Mutational analysis of a minibinder against an Activator of Hsp90 ATPase homologue domain

The target was the Activator of Hsp90 ATPase homologue 1/2-like C-terminal domain-containing protein from Alphaproteobacteria.

Target sequence: MSDLQLKRVFPVSPEKLFAWVTTPDKLLKWWGPEGVHIPEHNLNLSRTGPWYSIMQNRDGQRFHVSGQVTHVDGPISVGFTWAWHDEVGTRGAESHVTFTIAATEDGAMLLIDHRDLDGSDTAARHEQGWTSTLRKLEAQLAELT

Starting binder sequence: QSSKKDRAFARFLARKFLKKIKKGEKPSFKEFSKVLKEARKYLSGKDLKEFKKYLRKNLKKYLKDDPEDRAYFFFAIAQ

This is the structural model for those sequences.
């Protein structure tokens, strides 16, 4: 099993960053890699329970990811499980994501910890996906300040 | 427009990668990302669109058993 970690600092309070990474209307502005939109979902990381999203890329292809929100400790952390589904709907290998927020001198830092990934190539895939996704979040929060 | 030589080179990189998978190697996302990066240096516009179509068609059956591979490989192609 492999883990990945990504850190980004944002020029907003910890409470604002937490809202942007957990509430449905804010999540939908940045969820998914660049070029992806979310035609179907029940995405909500602000409470424990199931979540899913259908990610549609620029080629019109759809990919299903789902999980369970396992803890919410605002404004500090949220944890959830993560697994992709195949074309016939079978849920694949499960991994675990934790968002952790810490105050910084000029804003707040988001740590994404994605663990239980099967090998370094799997970690590289998810790292590229999160890096692209985080550019969207960076753009959203930069416009607020 | 990409040149005929550029299109041939990009196709060669893709075939080299695909040949490994056809022989039974597990698809490597790190290697595939390098193929895409190199191909984007030489292709643009319609030629890049056709190259992406070639990749999607040739990878579909080899990725069907791994939904993470399917998602991320196709995200990378669509970028």
């Amino acid at each position: 099993m492999s883990d990945l970690q990504l850190k980004r600092v944002f020029p907003v309070s910890p409470e604002k960053l937490f809202a942007w990474v957990t509430t449905p209307d804010k999540l939908l502005k940045w969820w998914g890699p660049e070029g992806v939109h979310i035609p179907e979902h029940n995405l909500n990381l602000s409470r424990t329970g199931p979540w899913y999203s259908i990610m549609q890329n620029r080629d019109g292809q759809r990919f299903h990811v789902s999980g369970q929100v396992t803890h919410v400790d605002g404004p500090i952390s949220v944890g959830f499980t993560w697994a992709w589904h195949d074309e016939v709907g079978t849920r694949g290998a499960e991994s675990h994501v934790t968002f952790t927020i810490a105050a910084t001198e000029d804003g707040a830092m988001l740590l994404i910890d994605h663990r239980d990934l099967d090998g370094s190539d799997t970690a590289a895939r998810h790292e590229q996906g999160w890096t692209s996704t985080l550019r969207k979040l960076e753009a959203q929060l930069a416009e607020l300040t | 427009q990409s040149s005929k030589k550029d299109r041939a080179f990009a196709r060669f990189l893709a075939r080299k990668f695909l040949k490994k998978i056809k022989k039974g190697e597990k698809p490597s996302f790190k290697e595939f990302s390098k193929v895409l990066k190199e191909a984007r240096k030489y292709l643009s516009g319609k030629d890049l669109k056709e190259f992406k179509k070639y990749l999607r068609k040739n990878l579909k059956k080899y990725l069907k058993d791994d939904p993470e591979d399917r998602a991320y490989f196709f995200f990378a192609i669509a970028q």

All structures were modeled, and every effect on binding is a prediction from those models, not a measurement.

The first binder mutant, p.Asp69His, was predicted to be strongly deleterious. Asp69, in helix 4, had formed a salt bridge with target Arg125 while lying near the like-charged target Asp121. The mutant could not be placed reliably, perhaps because the imidazole ring was too bulky there.

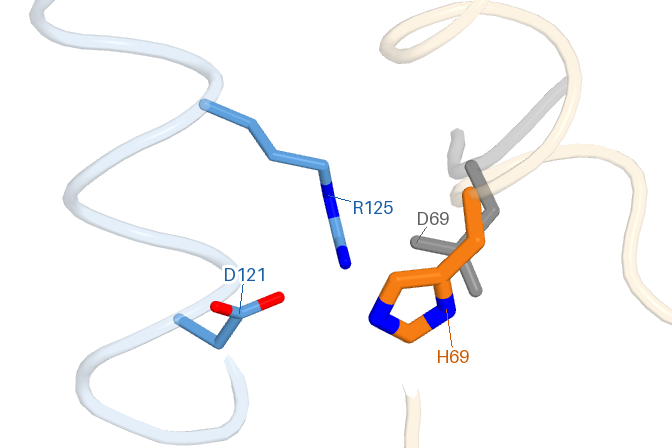
p.Asp69His overlaid on the parent pose near target Asp121 and Arg125, with the old side chain gray, the new one orange and target residues blue. Here and below, any dashes link polar atoms that lie close in one sampled model; the discussion ignores those that don't recur across predictions.

The mutant p.Ser28Asn + p.Glu68Asp was predicted to bind more tightly and became the parent sequence. Loop residue 28 only grazed target Asp121 in either form. In helix 4, Glu68 had packed against target Trp84 and His126 and paired with Arg125, whereas the shorter aspartate touched them lightly. These contacts did not explain the gain, and neither mutation could be credited alone.

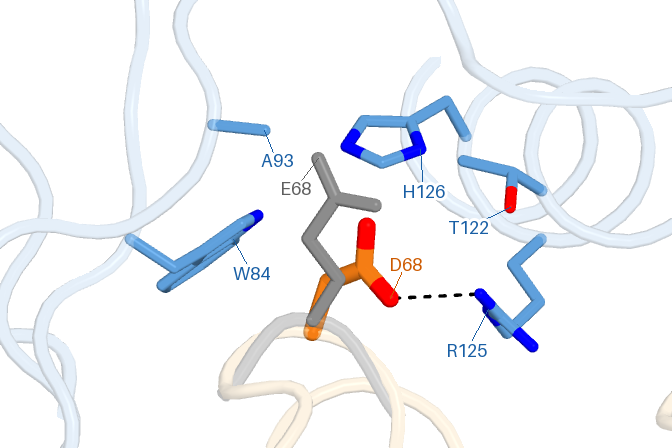
p.Glu68Asp with target Trp84, Thr122, Arg125 and His126.

Much weaker binding was predicted for p.Arg70Leu. Arg70, in helix 4, had lain against target Phe63 and formed a salt bridge with target Glu87. Leucine, shorter and uncharged, merely brushed Phe63, and binder Lys30, Arg56 and Phe73 also lost contacts, suggesting that the charge pair steadied the wider interface.

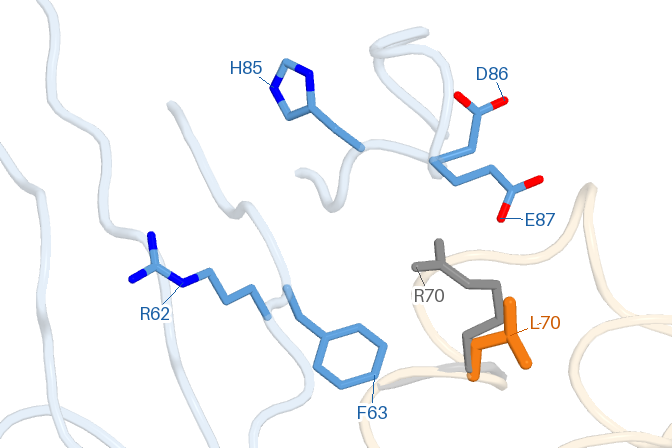
p.Arg70Leu with target Phe63 and Glu87.

The combination p.Pro67Tyr + p.Phe75Trp was predicted to be highly deleterious. In helix 4, Pro67 had rested on target Trp84, His85 and Asp86, and Phe75 on target Pro33, Val36, Met55, Asn57, Phe63 and Trp84. No dependable complex emerged, and either enlargement could have overfilled its site.

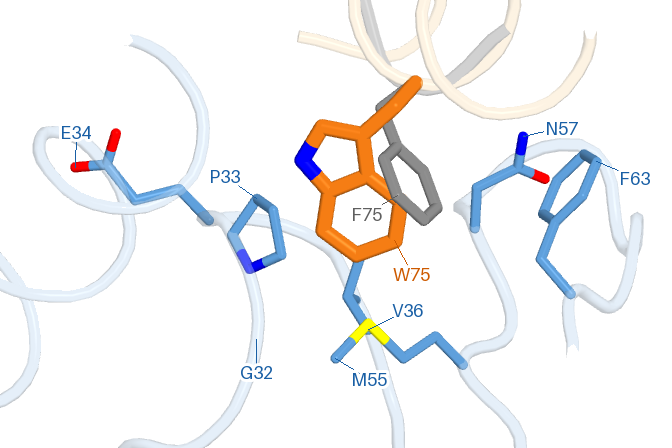
p.Phe75Trp overlaid on the parent pose near target Pro33, Val36, Met55 and Phe63.

The mutation p.Phe75Ile was predicted to be beneficial and was carried forward. Isoleucine kept the hydrophobic contacts with target Pro33, Val36 and Phe63 but gave up Met55, Asn57 and Trp84. Binder Gln79 gained a backbone hydrogen bond with target Arg58, while binder Phe73 left target Arg125. The smaller side chain may have let the helix end settle better.

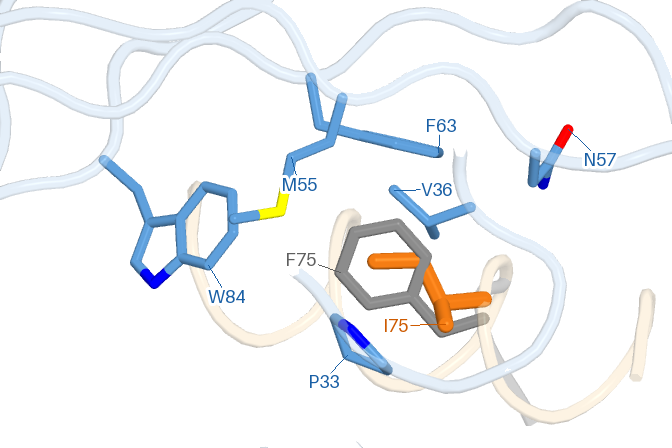
p.Phe75Ile with target Pro33, Val36, Met55, Phe63 and Trp84.

With p.Phe29Lys, the binder was predicted to bind far more weakly. Phe29, in helix 2, had packed against target Arg125 and Gln128 and made a backbone hydrogen bond to Asp121. The mutant had no credible binding mode, plausibly because lysine removed a flat packing surface and brought positive charge near Arg125.

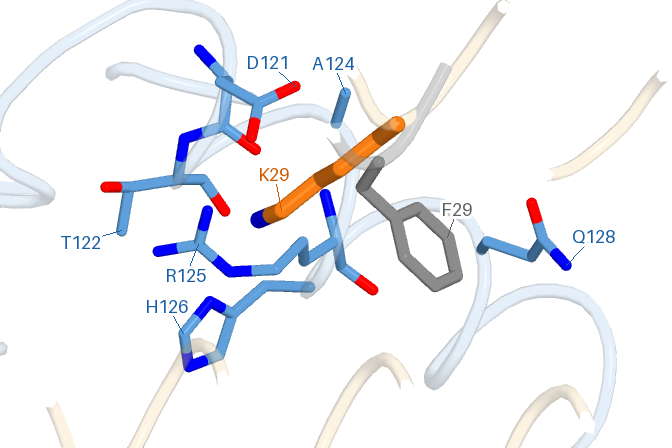
p.Phe29Lys overlaid on the parent pose near target Asp121, Arg125 and Gln128.

The mutation p.Tyr72His, in helix 4, was predicted to be neutral and was not retained. Like tyrosine, histidine packed against target Trp84, Arg125 and His126, although it did not reach Gly129. Binder Lys30 and Asp68 gained hydrogen bonds with target Asp121 and His126, respectively, perhaps offsetting the packing lost at Asp68 and Asp69.

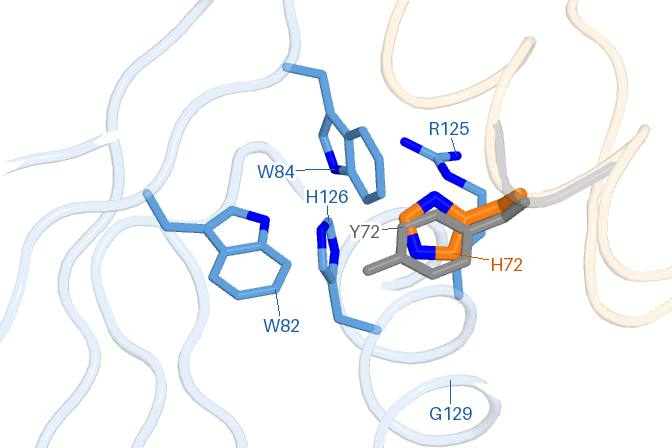
p.Tyr72His with target Trp84, Arg125, His126 and Gly129.

At the same position, p.Tyr72Phe was predicted to bind much more weakly. Phenylalanine kept the same packing partners as histidine, so the lost contact with target Gly129 could not explain the difference. The site may need a polar group on the ring, although no hydrogen bond from Tyr72 was identified.

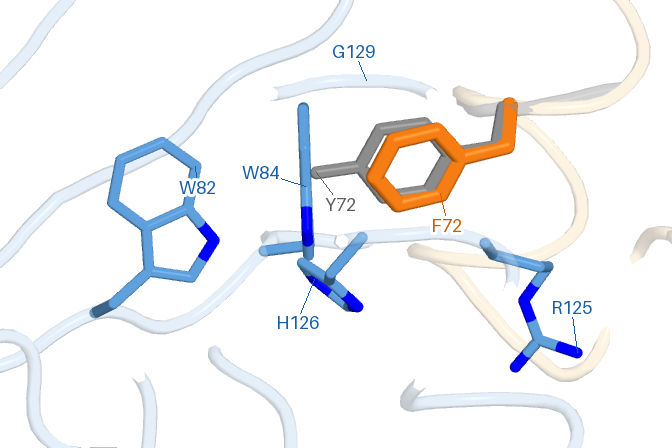
p.Tyr72Phe with target Trp84, Arg125, His126 and Gly129.

Tighter binding was predicted for p.Asp69Ala, which joined the parent sequence. Alanine gave up the salt bridge with target Arg125 but still packed against it, and binder Phe73 regained contact with that arginine. Removing the charge near target Asp121 with a small, helix-favoring residue probably outweighed the lost pairing.

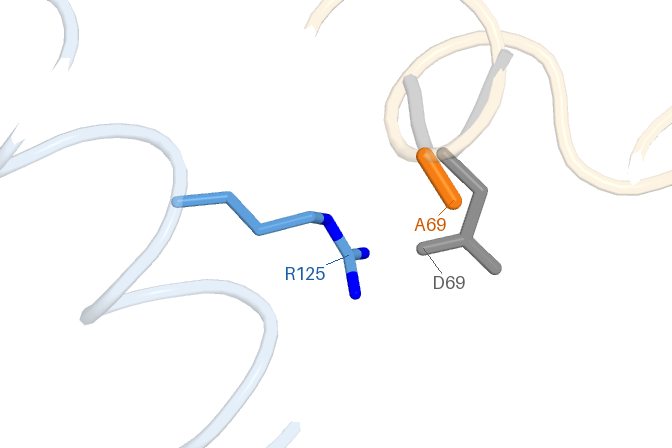
p.Asp69Ala with target Arg125.

Introduced into this new parent sequence, p.Phe29Lys was again predicted to be strongly deleterious. Phe29 had still rested on target Arg125 and Gln128, and the lysine mutant found no reliable position. Alanine at 69 thus did not appear to relieve the need for the ring.

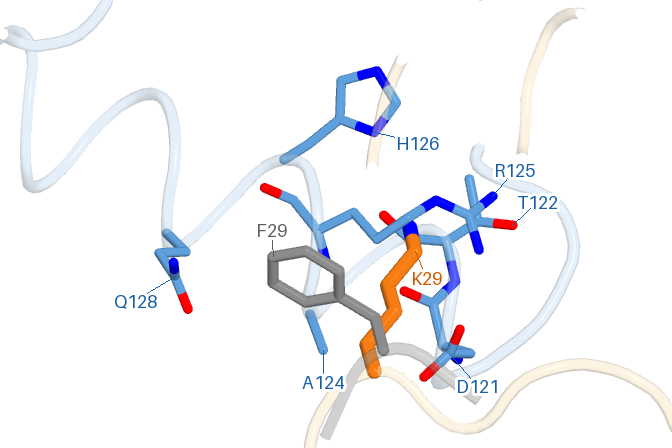
p.Phe29Lys overlaid on the Ala69 parent pose near target Asp121, Arg125 and Gln128.

The mutant p.Ile75Val was predicted to bind far more weakly. Ile75 had packed against target Pro33, Val36 and Phe63, and removing one methylene group left the complex uncertain. Valine was probably too short for a patch that both isoleucine and phenylalanine could reach.

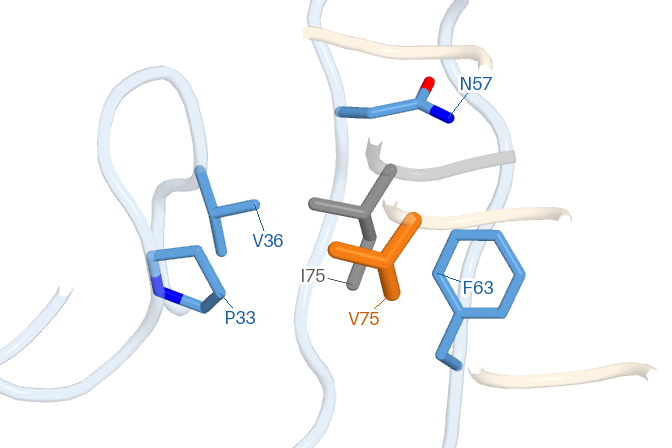
p.Ile75Val with target Pro33, Val36, Asn57 and Phe63.

For p.Ser33Ala + p.Phe74Lys, the predicted effect was severely deleterious. Ser33, in helix 2, had hydrogen-bonded to target Gln128, while Phe74, in helix 4, had packed against target Gln61 and Phe63 and made a backbone hydrogen bond to Asn57. Neither replacement held a stable contact. The binder shifted, and its Asn28 and Arg56 lost contacts with target Asp121 and Asp59, respectively. Either mutation could have been responsible.

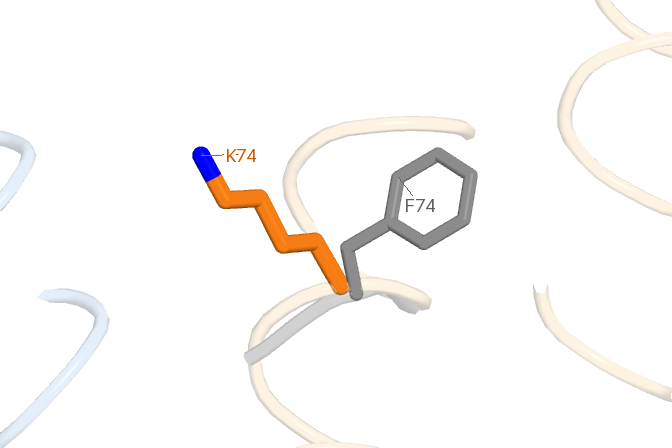
p.Phe74Lys with the old binder overlaid on the new pose and no target residue near enough to draw.

The mutation p.Tyr72Pro was predicted to weaken binding greatly. No convincing complex could be modeled. Proline removed the ring that had lain against target Trp84, Arg125 and His126 and, lacking a backbone amide hydrogen, probably also distorted helix 4.

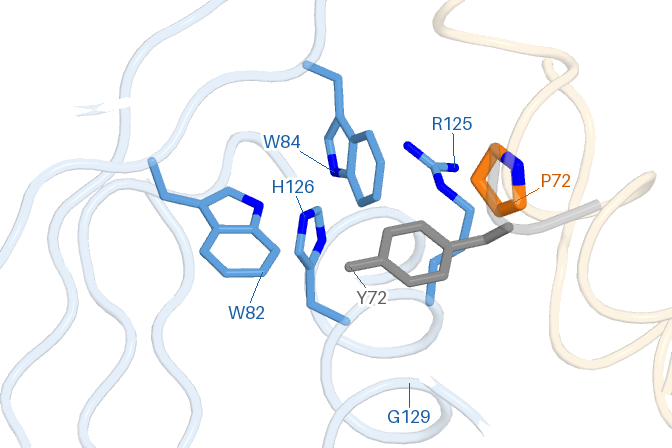
p.Tyr72Pro overlaid on the parent pose near target Trp84, Arg125 and His126.

The double mutant p.Ala69Tyr + p.Arg70Glu was predicted to bind much more weakly. Its placement was unresolved. Tyrosine may have crowded target Arg125, where alanine had fitted, and glutamate may have turned the salt bridge with target Glu87 into a repulsion, but these effects could not be separated.

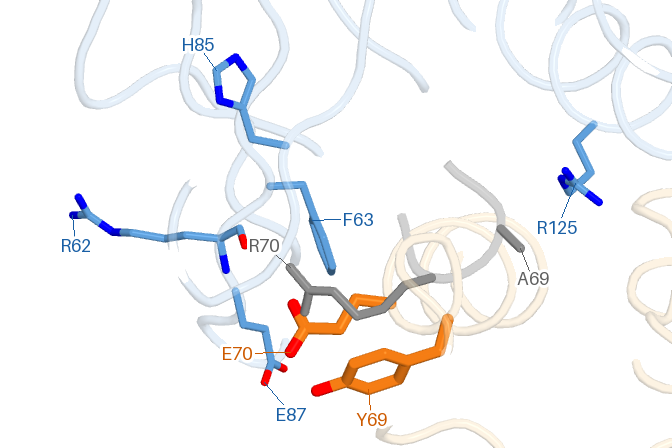
p.Ala69Tyr + p.Arg70Glu overlaid on the parent pose near target Phe63, Glu87 and Arg125.

A strongly deleterious effect was predicted for p.Asn28Tyr. In the current parent sequence, this loop asparagine donated a hydrogen bond to target Asp121. The mutant had no well-defined bound arrangement, suggesting that a large ring did not fit where serine and asparagine had.

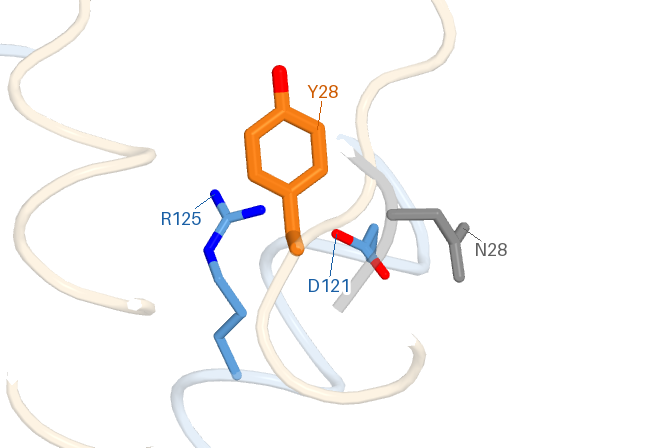
p.Asn28Tyr overlaid on the parent pose near target Asp121 and Arg125.

The mutant p.Ser33Asp was predicted to bind more weakly. The hydrogen bond from Ser33 to target Gln128 gave way to a glancing contact. A carboxylate cannot donate a hydrogen bond as a hydroxyl can and is costlier to desolvate, either of which might account for the loss.

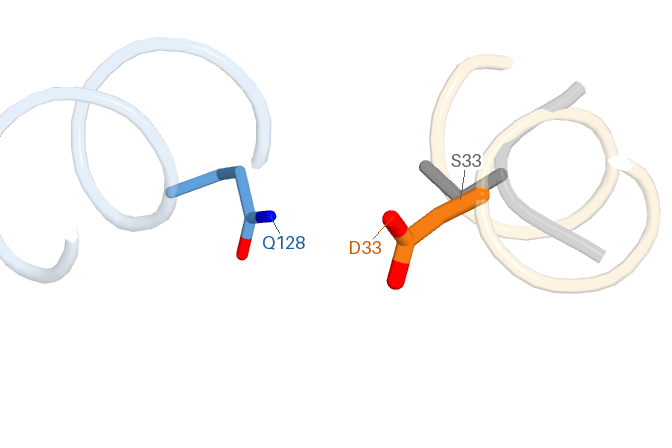
p.Ser33Asp with target Gln128.

The mutation p.Ala69Lys was predicted to be highly deleterious. Ala69 had packed against target Arg125, and the lysine mutant could not be positioned with confidence. Charge repulsion may have contributed, but the similar results with histidine and the tyrosine-containing mutant pointed to limited space.

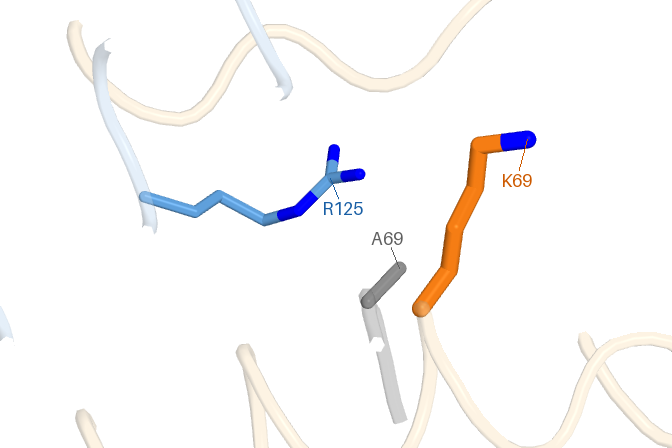
p.Ala69Lys overlaid on the parent pose near target Arg125.

No appreciable change in binding was predicted for p.Lys30Ile, and the parent sequence was kept. Isoleucine preserved the packing of this helix 2 residue against target Ala124 and added a backbone hydrogen bond with Asp121. The positive charge therefore seemed dispensable.

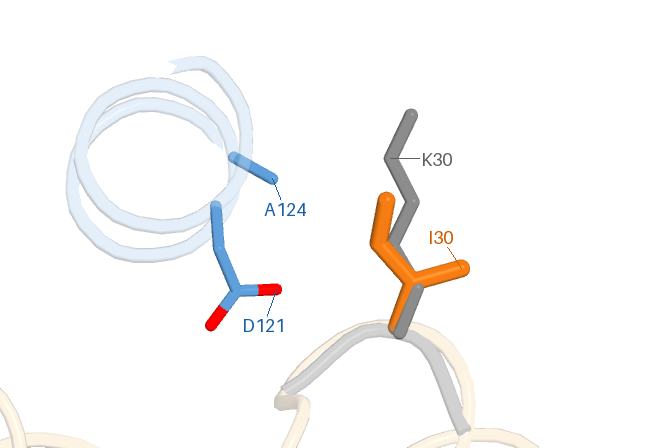
p.Lys30Ile with target Asp121 and Ala124.

The mutation p.Lys30Gln was predicted to be neutral and was not adopted. Glutamine also packed against target Ala124 and bonded to Asp121 through both backbone and side chain. These extra hydrogen bonds brought no evident gain, perhaps because they merely replaced bonds to water.

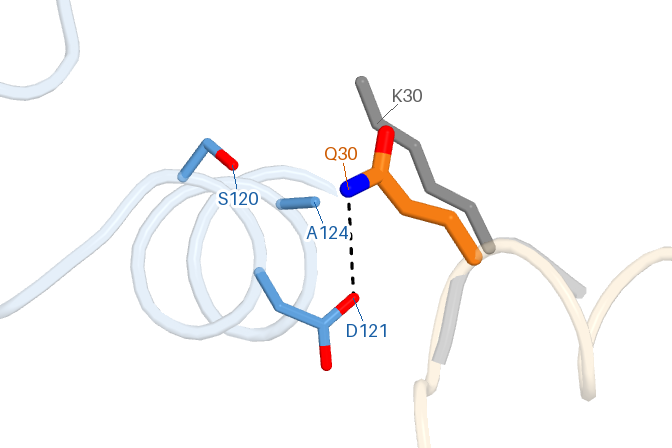
p.Lys30Gln with target Ser120, Asp121 and Ala124.

The best design carried p.Ser28Asn + p.Glu68Asp + p.Asp69Ala + p.Phe75Ile. It was predicted to bind far more tightly than the starting binder, with a confidently modeled interface in which binder Asp68 formed a salt bridge with target Arg125.

Final binder sequence: QSSKKDRAFARFLARKFLKKIKKGEKPNFKEFSKVLKEARKYLSGKDLKEFKKYLRKNLKKYLKDDPDARAYFFIAIAQ

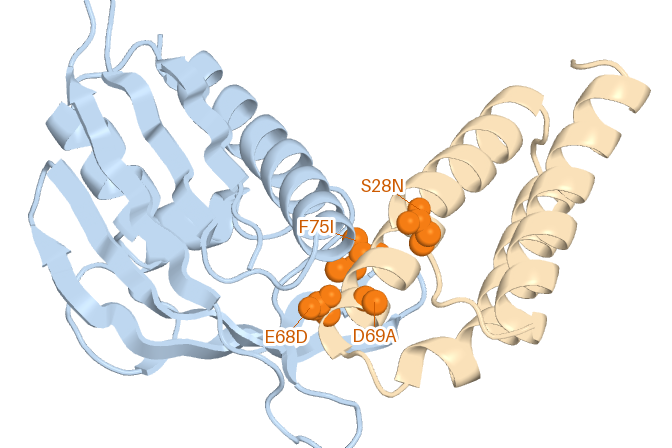
The final complex, with the target pale blue, the binder pale orange and side chains differing from the start as orange spheres.

Overall, the predictions favored an interface carried by binder helix 4 and supported by helix 2. Position 75 was best served by isoleucine against target Pro33, Val36 and Phe63, position 72 by a polar aromatic ring beside target Trp84, Arg125 and His126, and position 70 by arginine paired with target Glu87. Along the target helix bearing Asp121, Arg125 and Gln128, the models favored binder alanine at 69, phenylalanine at 29 and serine at 33, while position 30 tolerated charged, polar and hydrophobic residues. Binder Asn28, Pro67, Asp68 and Phe74 also contacted the target, but their individual contributions were not established. The predictions argued against bulk at 28 or 69, lysine at 29, aspartate at 33, loss of the positive charge at 70, phenylalanine or proline at 72, and a side chain as short as valine at 75.